A tryptophan sits two positions from the catalytic cysteine of peptide methionine sulfoxide reductase MsrA, the target of this helical minibinder. All structures and effects described here are computed, not measured.

Target: MDKARFAMGCFWGSEAAFRHLPGVTATTVGYSGGSTVDPTYKQVCSNRTGHAETVEVEFDPGVVSYEKLLDVFWENHDPTTLDRQGPDVGSQYRSAIFYLTPAQEAAARASKQALETSGALHRPVVTTITPAAPFYRAEEYHQQYLEKNGMAACHMPSR

Starting binder: QEDEEAYEKFRRYLEEVLEKLGDDPGREEKILEVYLEAREFYLENFDVPPDELSFILREVLRENR

Structure prediction before any mutation:
């Protein structure tokens, strides 16, 4: 089993985008990319910790590729808005890929370049691609939020 | 819970704004502007998660299409 980490706006929707994809074996929402240890949701929402709302995806690489997960990532949010995802304003909602291996870095950078040169977007891609920092699991309330509230099939589309 | 009352007032406010906008071709852009102002007020004055506020907006927009 491999792991991948993405920040793509509200992590409730981020988790829903991946959780039932064939080959995905677990999802966890949390905080990553900031400077504080064991942050709470309220601390992250201050936008002073530097943490992004992040989904960690555990997957079987024999069933689903990291490149496929990147396709889901790019297709399910707006990667052109700095420190924002639609109505969600703040650095906690930024677009970011936290790579765990050199292979993931290469795939992420190639996919970003492919998107930038495709002509599909009219604004620059602002997604940062950085080494994985510690991942802090969010409060249990946040885990599978949409599924628990009967909304698992609802994605938070990019706007 | 006191937070539930705040959520209900927030939702009703957005619904009322959408009703006033009617079939305005810019209604979704206009409701987003209204939402952003209301969001700042609610975050400053109530103990509400910002993700809950945007979730409410998405529900209101879906229900009023």
């Amino acid at each position: 089993m491999d792991k991948a980490r993405f920040a793509m706006g509200c992590f409730w929707g981020s988790e829903a985008a991946f959780r039932h994809l064939p080959g995905v074996t677990a999802t966890t929402v949390g905080y990553s990319g900031g400077s504080t240890v064991d942050p709470t949701y309220k601390q992250v929402c201050s936008n002073r910790t530097g943490h992004a709302e992040t989904v960690e995806v555990e997957f079987d690489p024999g069933v689903v590729s990291y490149e496929k997960l990147l396709d889901v990532f790019w297709e399910n949010h707006d990667p052109t808005t700095l420190d924002r995802q639609g109505p969600d304003v703040g650095s906690q909602y930024r677009s970011a890929i936290f790579y765990l291996t050199p292979a993931q870095e290469a795939a992420a950078r190639a996919s970003k370049q492919a998107l930038e040169t495709s002509g599909a977007l009219h604004r620059p891609v602002v997604t940062t691609i950085t080494p994985a920092a510690p991942f802090y699991r969010a409060e249990e309330y946040h885990q599978q939020y949409l599924e628990k509230n009967g909304m698992a099939a609802c994605h938070m589309p990019s706007r | 819970q006191e937070d539930e009352e705040a959520y209900e007032k927030f939702r009703r406010y957005l619904e009322e704004v959408l009703e006033k906008l009617g079939d305005d071709p810019g209604r979704e852009e206009k409701i987003l502007e209204v939402y952003l102002e209301a969001r700042e007020f609610y975050l400053e004055n109530f103990d509400v998660p910002p993700d809950e506020l945007s979730f409410i907006l998405r529900e209101v927009l879906r229900e009023n299409r």

Each variant alters the baseline, the best binder so far.

## Positions 28 and 39

Could E28→D/R39→I give the binder a tighter hold? No, the predicted hold is far looser, with no reliable pose. In the baseline, E28 forms a salt bridge with target R159, and R39 hydrogen-bonds to the backbone of target V89. Aspartate has less reach and isoleucine's side chain cannot donate that bond, so either change may be responsible.

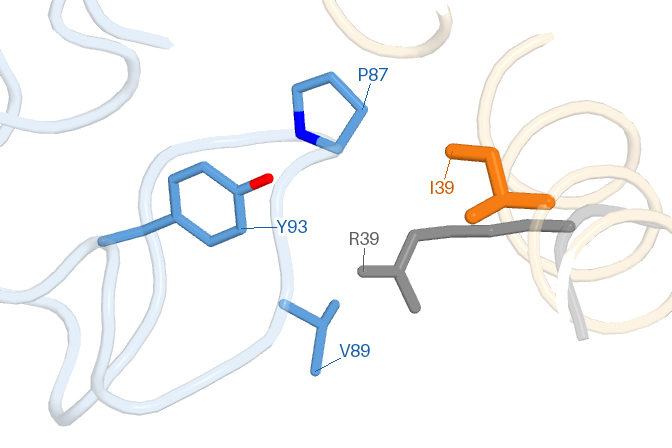
R39→I, overlaid on the baseline pose near target P87, V89 and Y93, with the old side chain gray, the new orange and the target blue. Dashes in these pictures mark polar contacts in a single prediction; only those that persist from model to model count as bonds in the text.

## Positions 52 and 54

Does E52→M/S54→G damage binding? It doesn't; predicted binding improves, and this becomes the baseline. In helix 3, M52 gives up glutamate's hydrogen bonds to target Y141 and Y145 but packs against W12 and Y145, aromatic partners that suit methionine. G54 loses serine's bond to target D88 and only grazes that loop. Binder Y35 and R58 gain bonds to the backbone of target P87 and Q85, respectively, perhaps because glycine lets the loop settle closer.

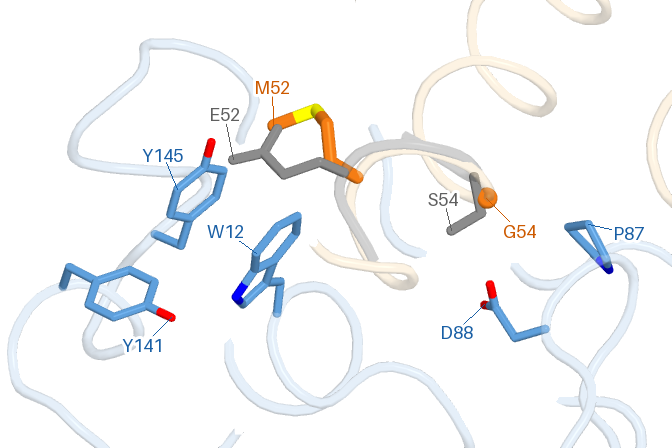
E52→M/S54→G with target W12, P87, D88, Y141 and Y145.

## Positions 51 and 59

Is D51→Q/E59→I predicted to improve on the baseline? No, it is a large step backward, and the model cannot place it confidently. Binder D51 nestles among target C10, W12, Y41 and Y93, hydrogen-bonding to both tyrosines. E59 has no lasting contact, so the likelier cause is that the longer, neutral glutamine fits this pocket poorly.

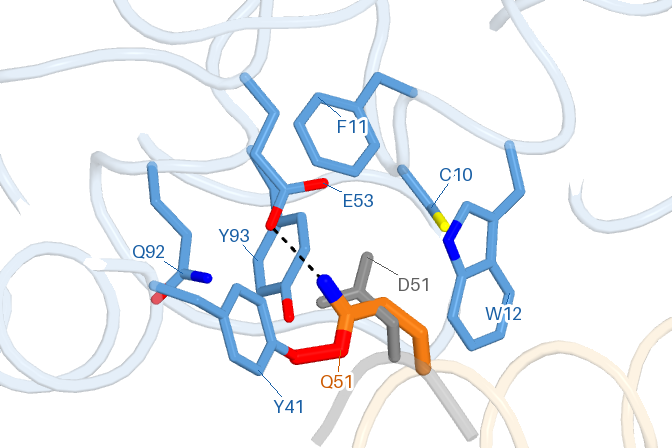
D51→Q amid target C10, W12, Y41 and Y93.

## Positions 51 and 52

Could D51→P/M52→Q tighten the hold? No, the modelled hold is much looser and the pose uncertain. Proline lacks both D51's carboxylate and a backbone NH, leaving it ill-equipped to bond with target Y41 and Y93. Glutamine also puts a polar group where M52 meets target W12 and Y145. Both changes could contribute.

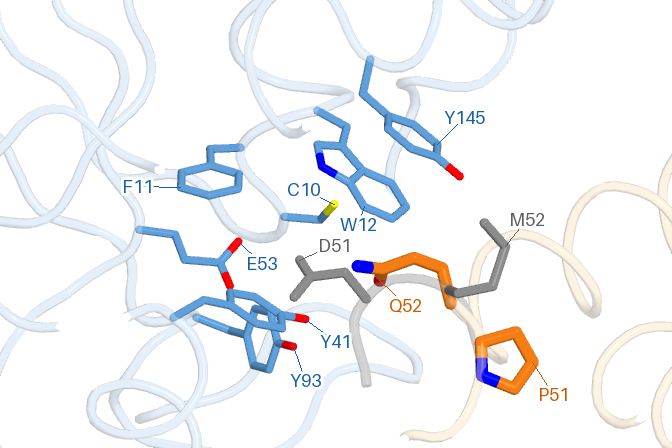
D51→P/M52→Q, overlaid on the baseline pose near target W12, Y41, Y93 and Y145.

## Positions 50 and 54

Does P50→H/G54→L harm binding? It does; predicted binding suffers badly, and no dependable pose emerges. Binder P50 starts helix 3 and rests on target Y41 and C45, while G54 skims P87 and D88. Both replacements are bulkier, so crowding is plausible.

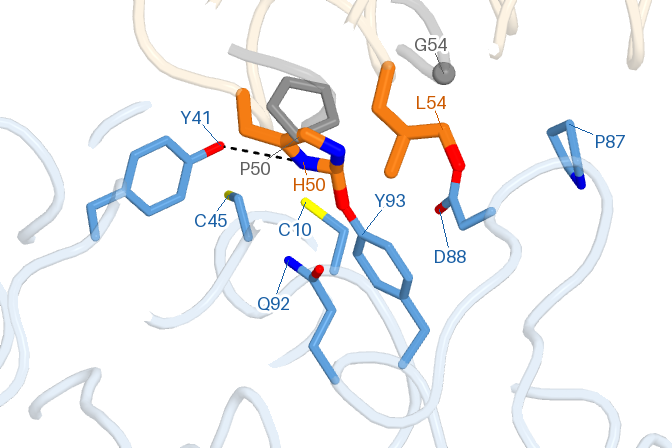
P50→H/G54→L with target Y41, C45, P87 and D88.

## Positions 49 and 59

Does P49→E/E59→M come out ahead? Yes, it is a predicted improvement and the new baseline. In the loop before helix 3, E49 keeps proline's packing on target Y41 and adds packing and a hydrogen bond with Y141, whose hydroxyl suits a carboxylate. M59 merely brushes target C154. The new bond is the more visible gain, though neither change is tested alone.

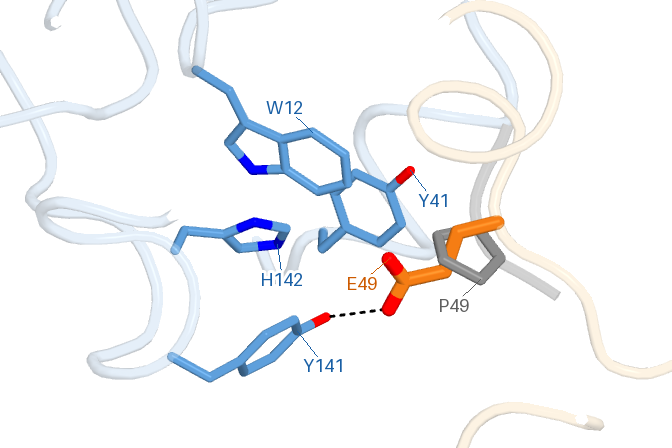
P49→E with target W12, Y41, Y141 and H142.

## Positions 51 and 58

Could D51→E/R58→K strengthen the grip? No, the predicted grip is far weaker, although both charges are preserved. E51 retains aspartate's contacts. K58 keeps the salt bridge to target D88 but loses arginine's bond to the Q85 backbone, and binder F55 slips off target M151. Glutamate's extra length may displace the helix, or arginine's broader bonding group may be missed.

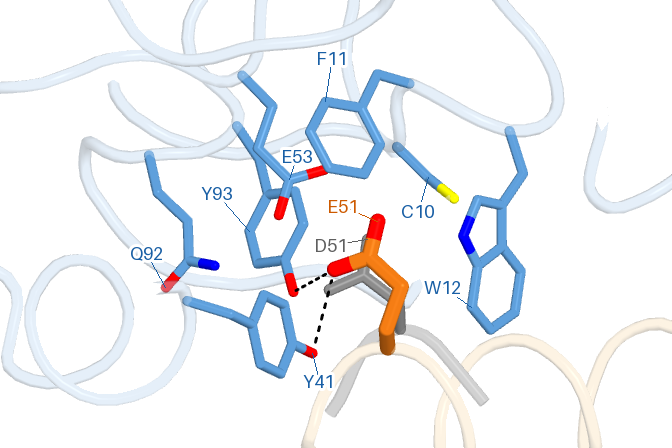
D51→E amid target C10, W12, Y41, E53 and Y93.

## Positions 36 and 47

Does L36→I/D47→M impair binding? It does; predicted binding suffers. In helix 2, I36 grazes target R84, P87 and V89 just as leucine does. In the binder's loop, uncharged M47 abandons the salt bridge to target K42. That loss probably matters, though binder Y35 also loses its bond to the target P87 backbone.

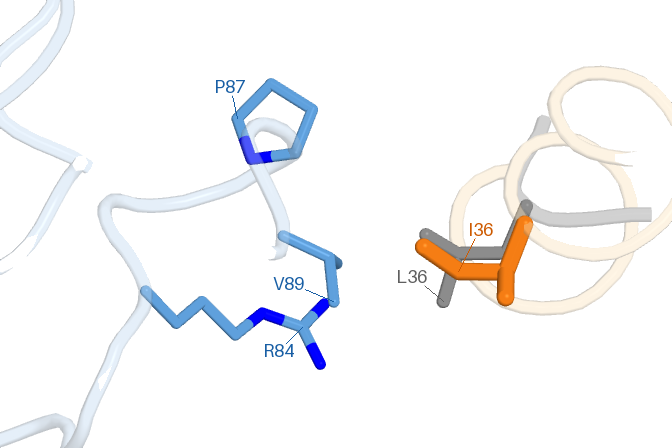
L36→I beside target R84, P87 and V89.

## Positions 55, 57 and 62

Is F55→L/L57→F/R62→A an advance? Yes, the prediction improves, and all three helix 3 changes carry forward. L55 trades target L146 for W12 while keeping M151. F57 packs on target P87 as leucine does, and A62 sheds arginine's faint contacts around target C154. Leucine may fit better beside the tryptophan, and aromatic rings stack well on proline, but the credit cannot be divided.

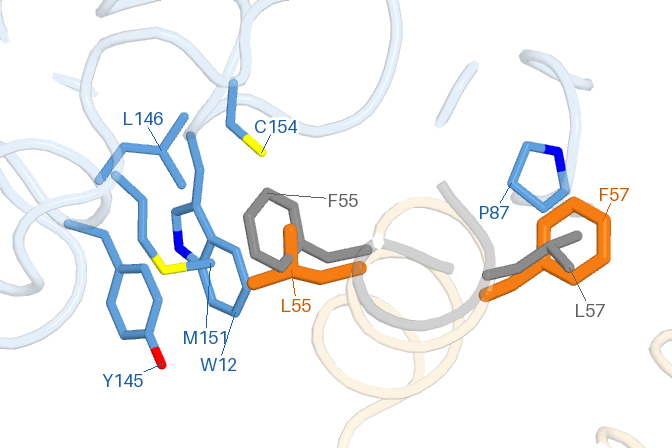
F55→L/L57→F with target W12, P87, L146 and M151.

## Positions 8 and 63

Could E8→R/E63→K give a firmer hold? No, the predicted hold stays similar, and the baseline stands. Neither position, in helices 1 and 3, steadily touches the target before or after its charge reverses. Binder L32 loses its packing on target P87 without evident cost.

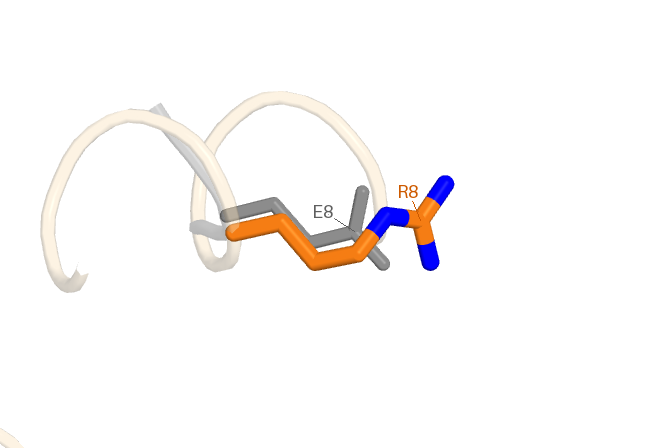
E8→R, with no target residue close enough to draw.

## Positions 47 and 57

Does D47→N/F57→D weaken binding? It does; predicted binding falls sharply, with no trustworthy pose. Asparagine lacks the charge that pairs with target K42. Aspartate replaces the ring on target P87 with a carboxylate, likely a poor match for that nonpolar surface and for acidic D88 next door.

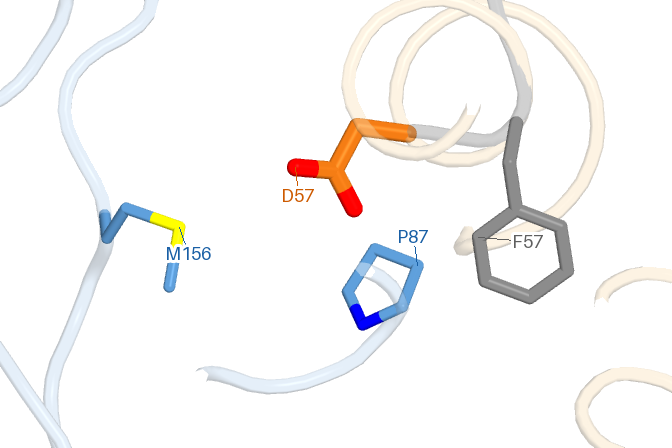
F57→D, overlaid on the baseline pose near target P87 and M156.

## Positions 8 and 13

Does E8→R/Y13→F beat the baseline? No, the two are predicted to be roughly equal. Both helix 1 positions stay clear of the target. Binder M59, which packs on target M151 in the baseline, loses that contact with little apparent effect.

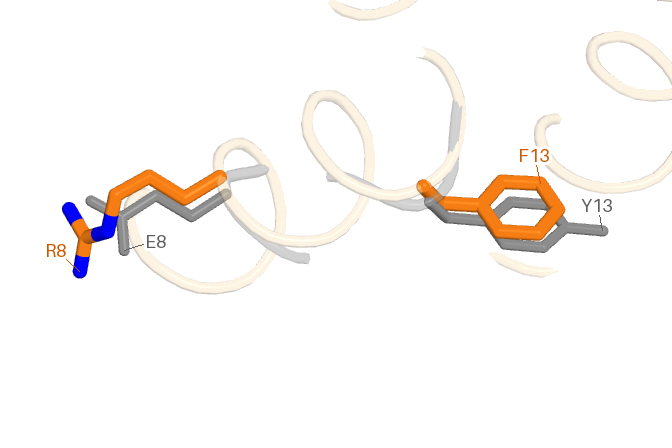
E8→R/Y13→F, with no target residue within drawing range.

## Positions 15, 27 and 33

Could E15→H/R27→K/E33→D secure a tighter hold? No, the modelled hold is about the same. These positions in helices 1 and 2 have no persistent target partner in either design, which probably explains their tolerance.

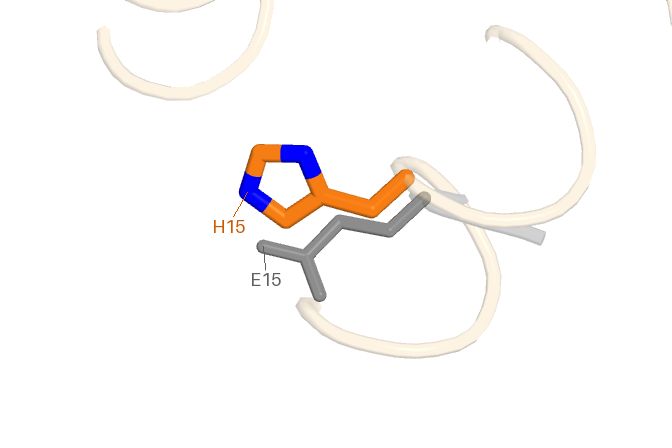
E15→H, with no target residue near enough to show.

## Positions 49 and 51

Does E49→Q/D51→E hurt binding? It does; predicted binding suffers greatly. Q49 packs on target W12 and Y41 but loses the bond to Y141. E51 still bonds to target Y41 and Y93 through its side chain, yet the backbone bonds to both disappear, and binder L32 leaves target P87. A longer side chain may hold the binder's backbone away from the pocket, although Q49 could share the blame.

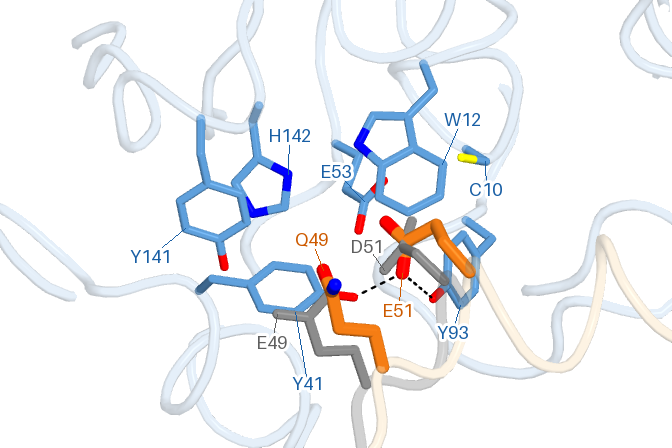
E49→Q/D51→E with target W12, Y41, Y93 and Y141.

## Positions 13 and 44

Is Y13→F/E44→A an improvement? No, the prediction is roughly level. Removing a hydroxyl from helix 1 and a charge from helix 2 affects no steady contact with the target.

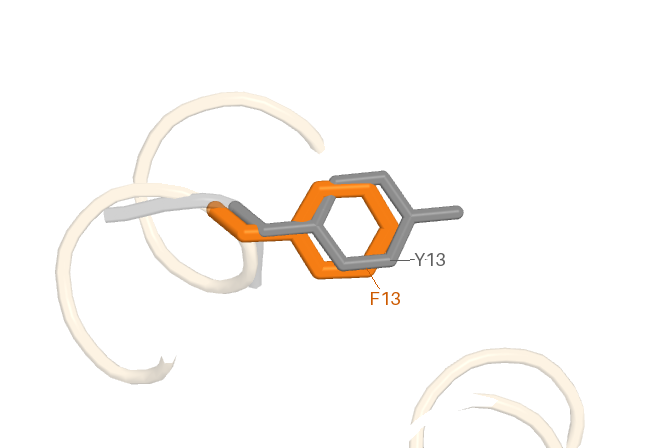
Y13→F, with no target residue close enough to appear.

## Positions 36 and 47 again

Could L36→K/D47→S make the hold tighter? No, the predicted hold is looser. K36 brings a positive charge near target R84, where leucine makes only light contact, and S47 forfeits the salt bridge to target K42. Repulsion may contribute, but the missing bridge is shared with the earlier variant at these positions.

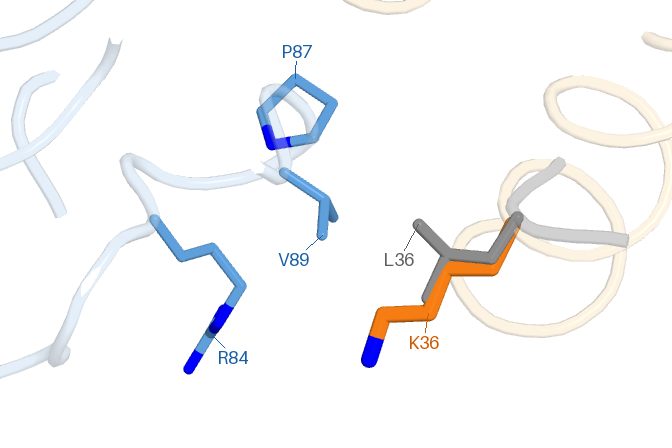
L36→K beside target R84, P87 and V89.

## Positions 3, 20 and 31

Does D3→R/K20→E/I31→A damage binding? It doesn't; predicted binding is stable, and the baseline stays. The two charge reversals in helix 1 and the smaller side chain in helix 2 neither make nor break a lasting target contact.

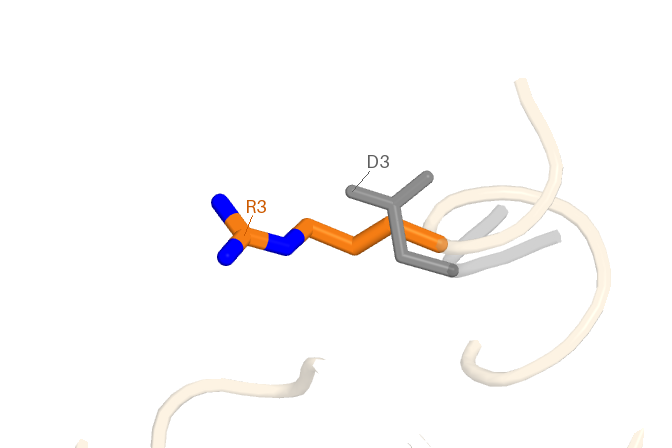
D3→R, with no target residue near enough to draw.

## Positions 47 and 51

Is D47→G/D51→L expected to outdo the baseline? No, it is a major step backward, without a convincing pose. Glycine cannot pair with target K42, and leucine's side chain cannot hydrogen-bond to target Y41 or Y93. Hydrophobic bulk seems no substitute for these polar anchors.

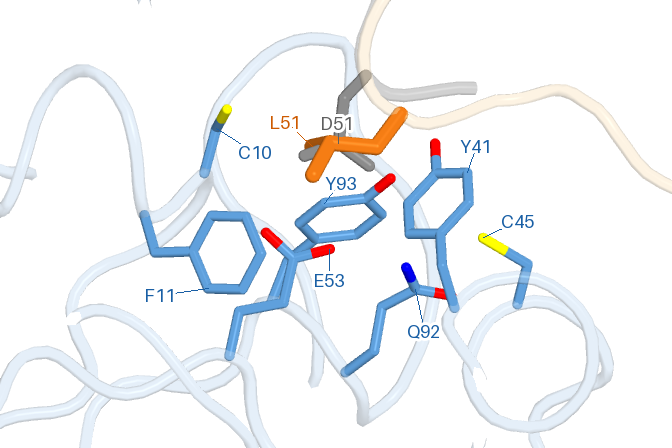
D51→L amid target C10, Y41, E53 and Y93.

## What the predictions favor

The best design carries P49→E/E52→M/S54→G/F55→L/L57→F/E59→M/R62→A. It is predicted to bind far better than the start, with a confidently modelled interface.

Final binder: QEDEEAYEKFRRYLEEVLEKLGDDPGREEKILEVYLEAREFYLENFDVEPDMLGLIFRMVLAENR

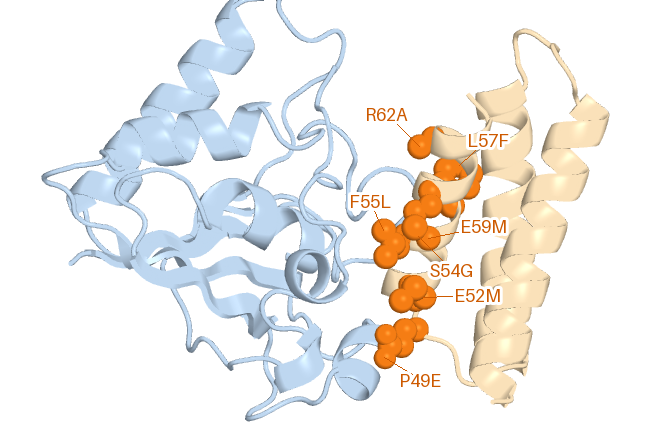
The final complex, with the target pale blue, the binder pale orange and side chains that differ from the start as orange spheres.

The predictions favor a short aspartate at binder position 51, bonding to target Y41 and Y93 beside C10 and W12, despite the like charge of nearby E53. Every replacement, even glutamate, fares far worse, though each comes with a second change.

Around it, they favor nonpolar packing: binder P50 on target Y41 and C45, M52 and L55 on W12, M59 on M151, and F57 on P87, with tiny G54 facing the P87 loop. Polar contacts complete the interface: binder D47 with target K42, E49 with Y141, R58 with D88 and the Q85 backbone, and Y35 and R39 with the backbone of P87 and V89.

They argue against losing the acid at binder position 47, adding bulk at 50 and 54, or placing an acid at 57 or a positive charge at 36, all inferred from combined changes. Changes away from the interface leave predicted binding about where it is.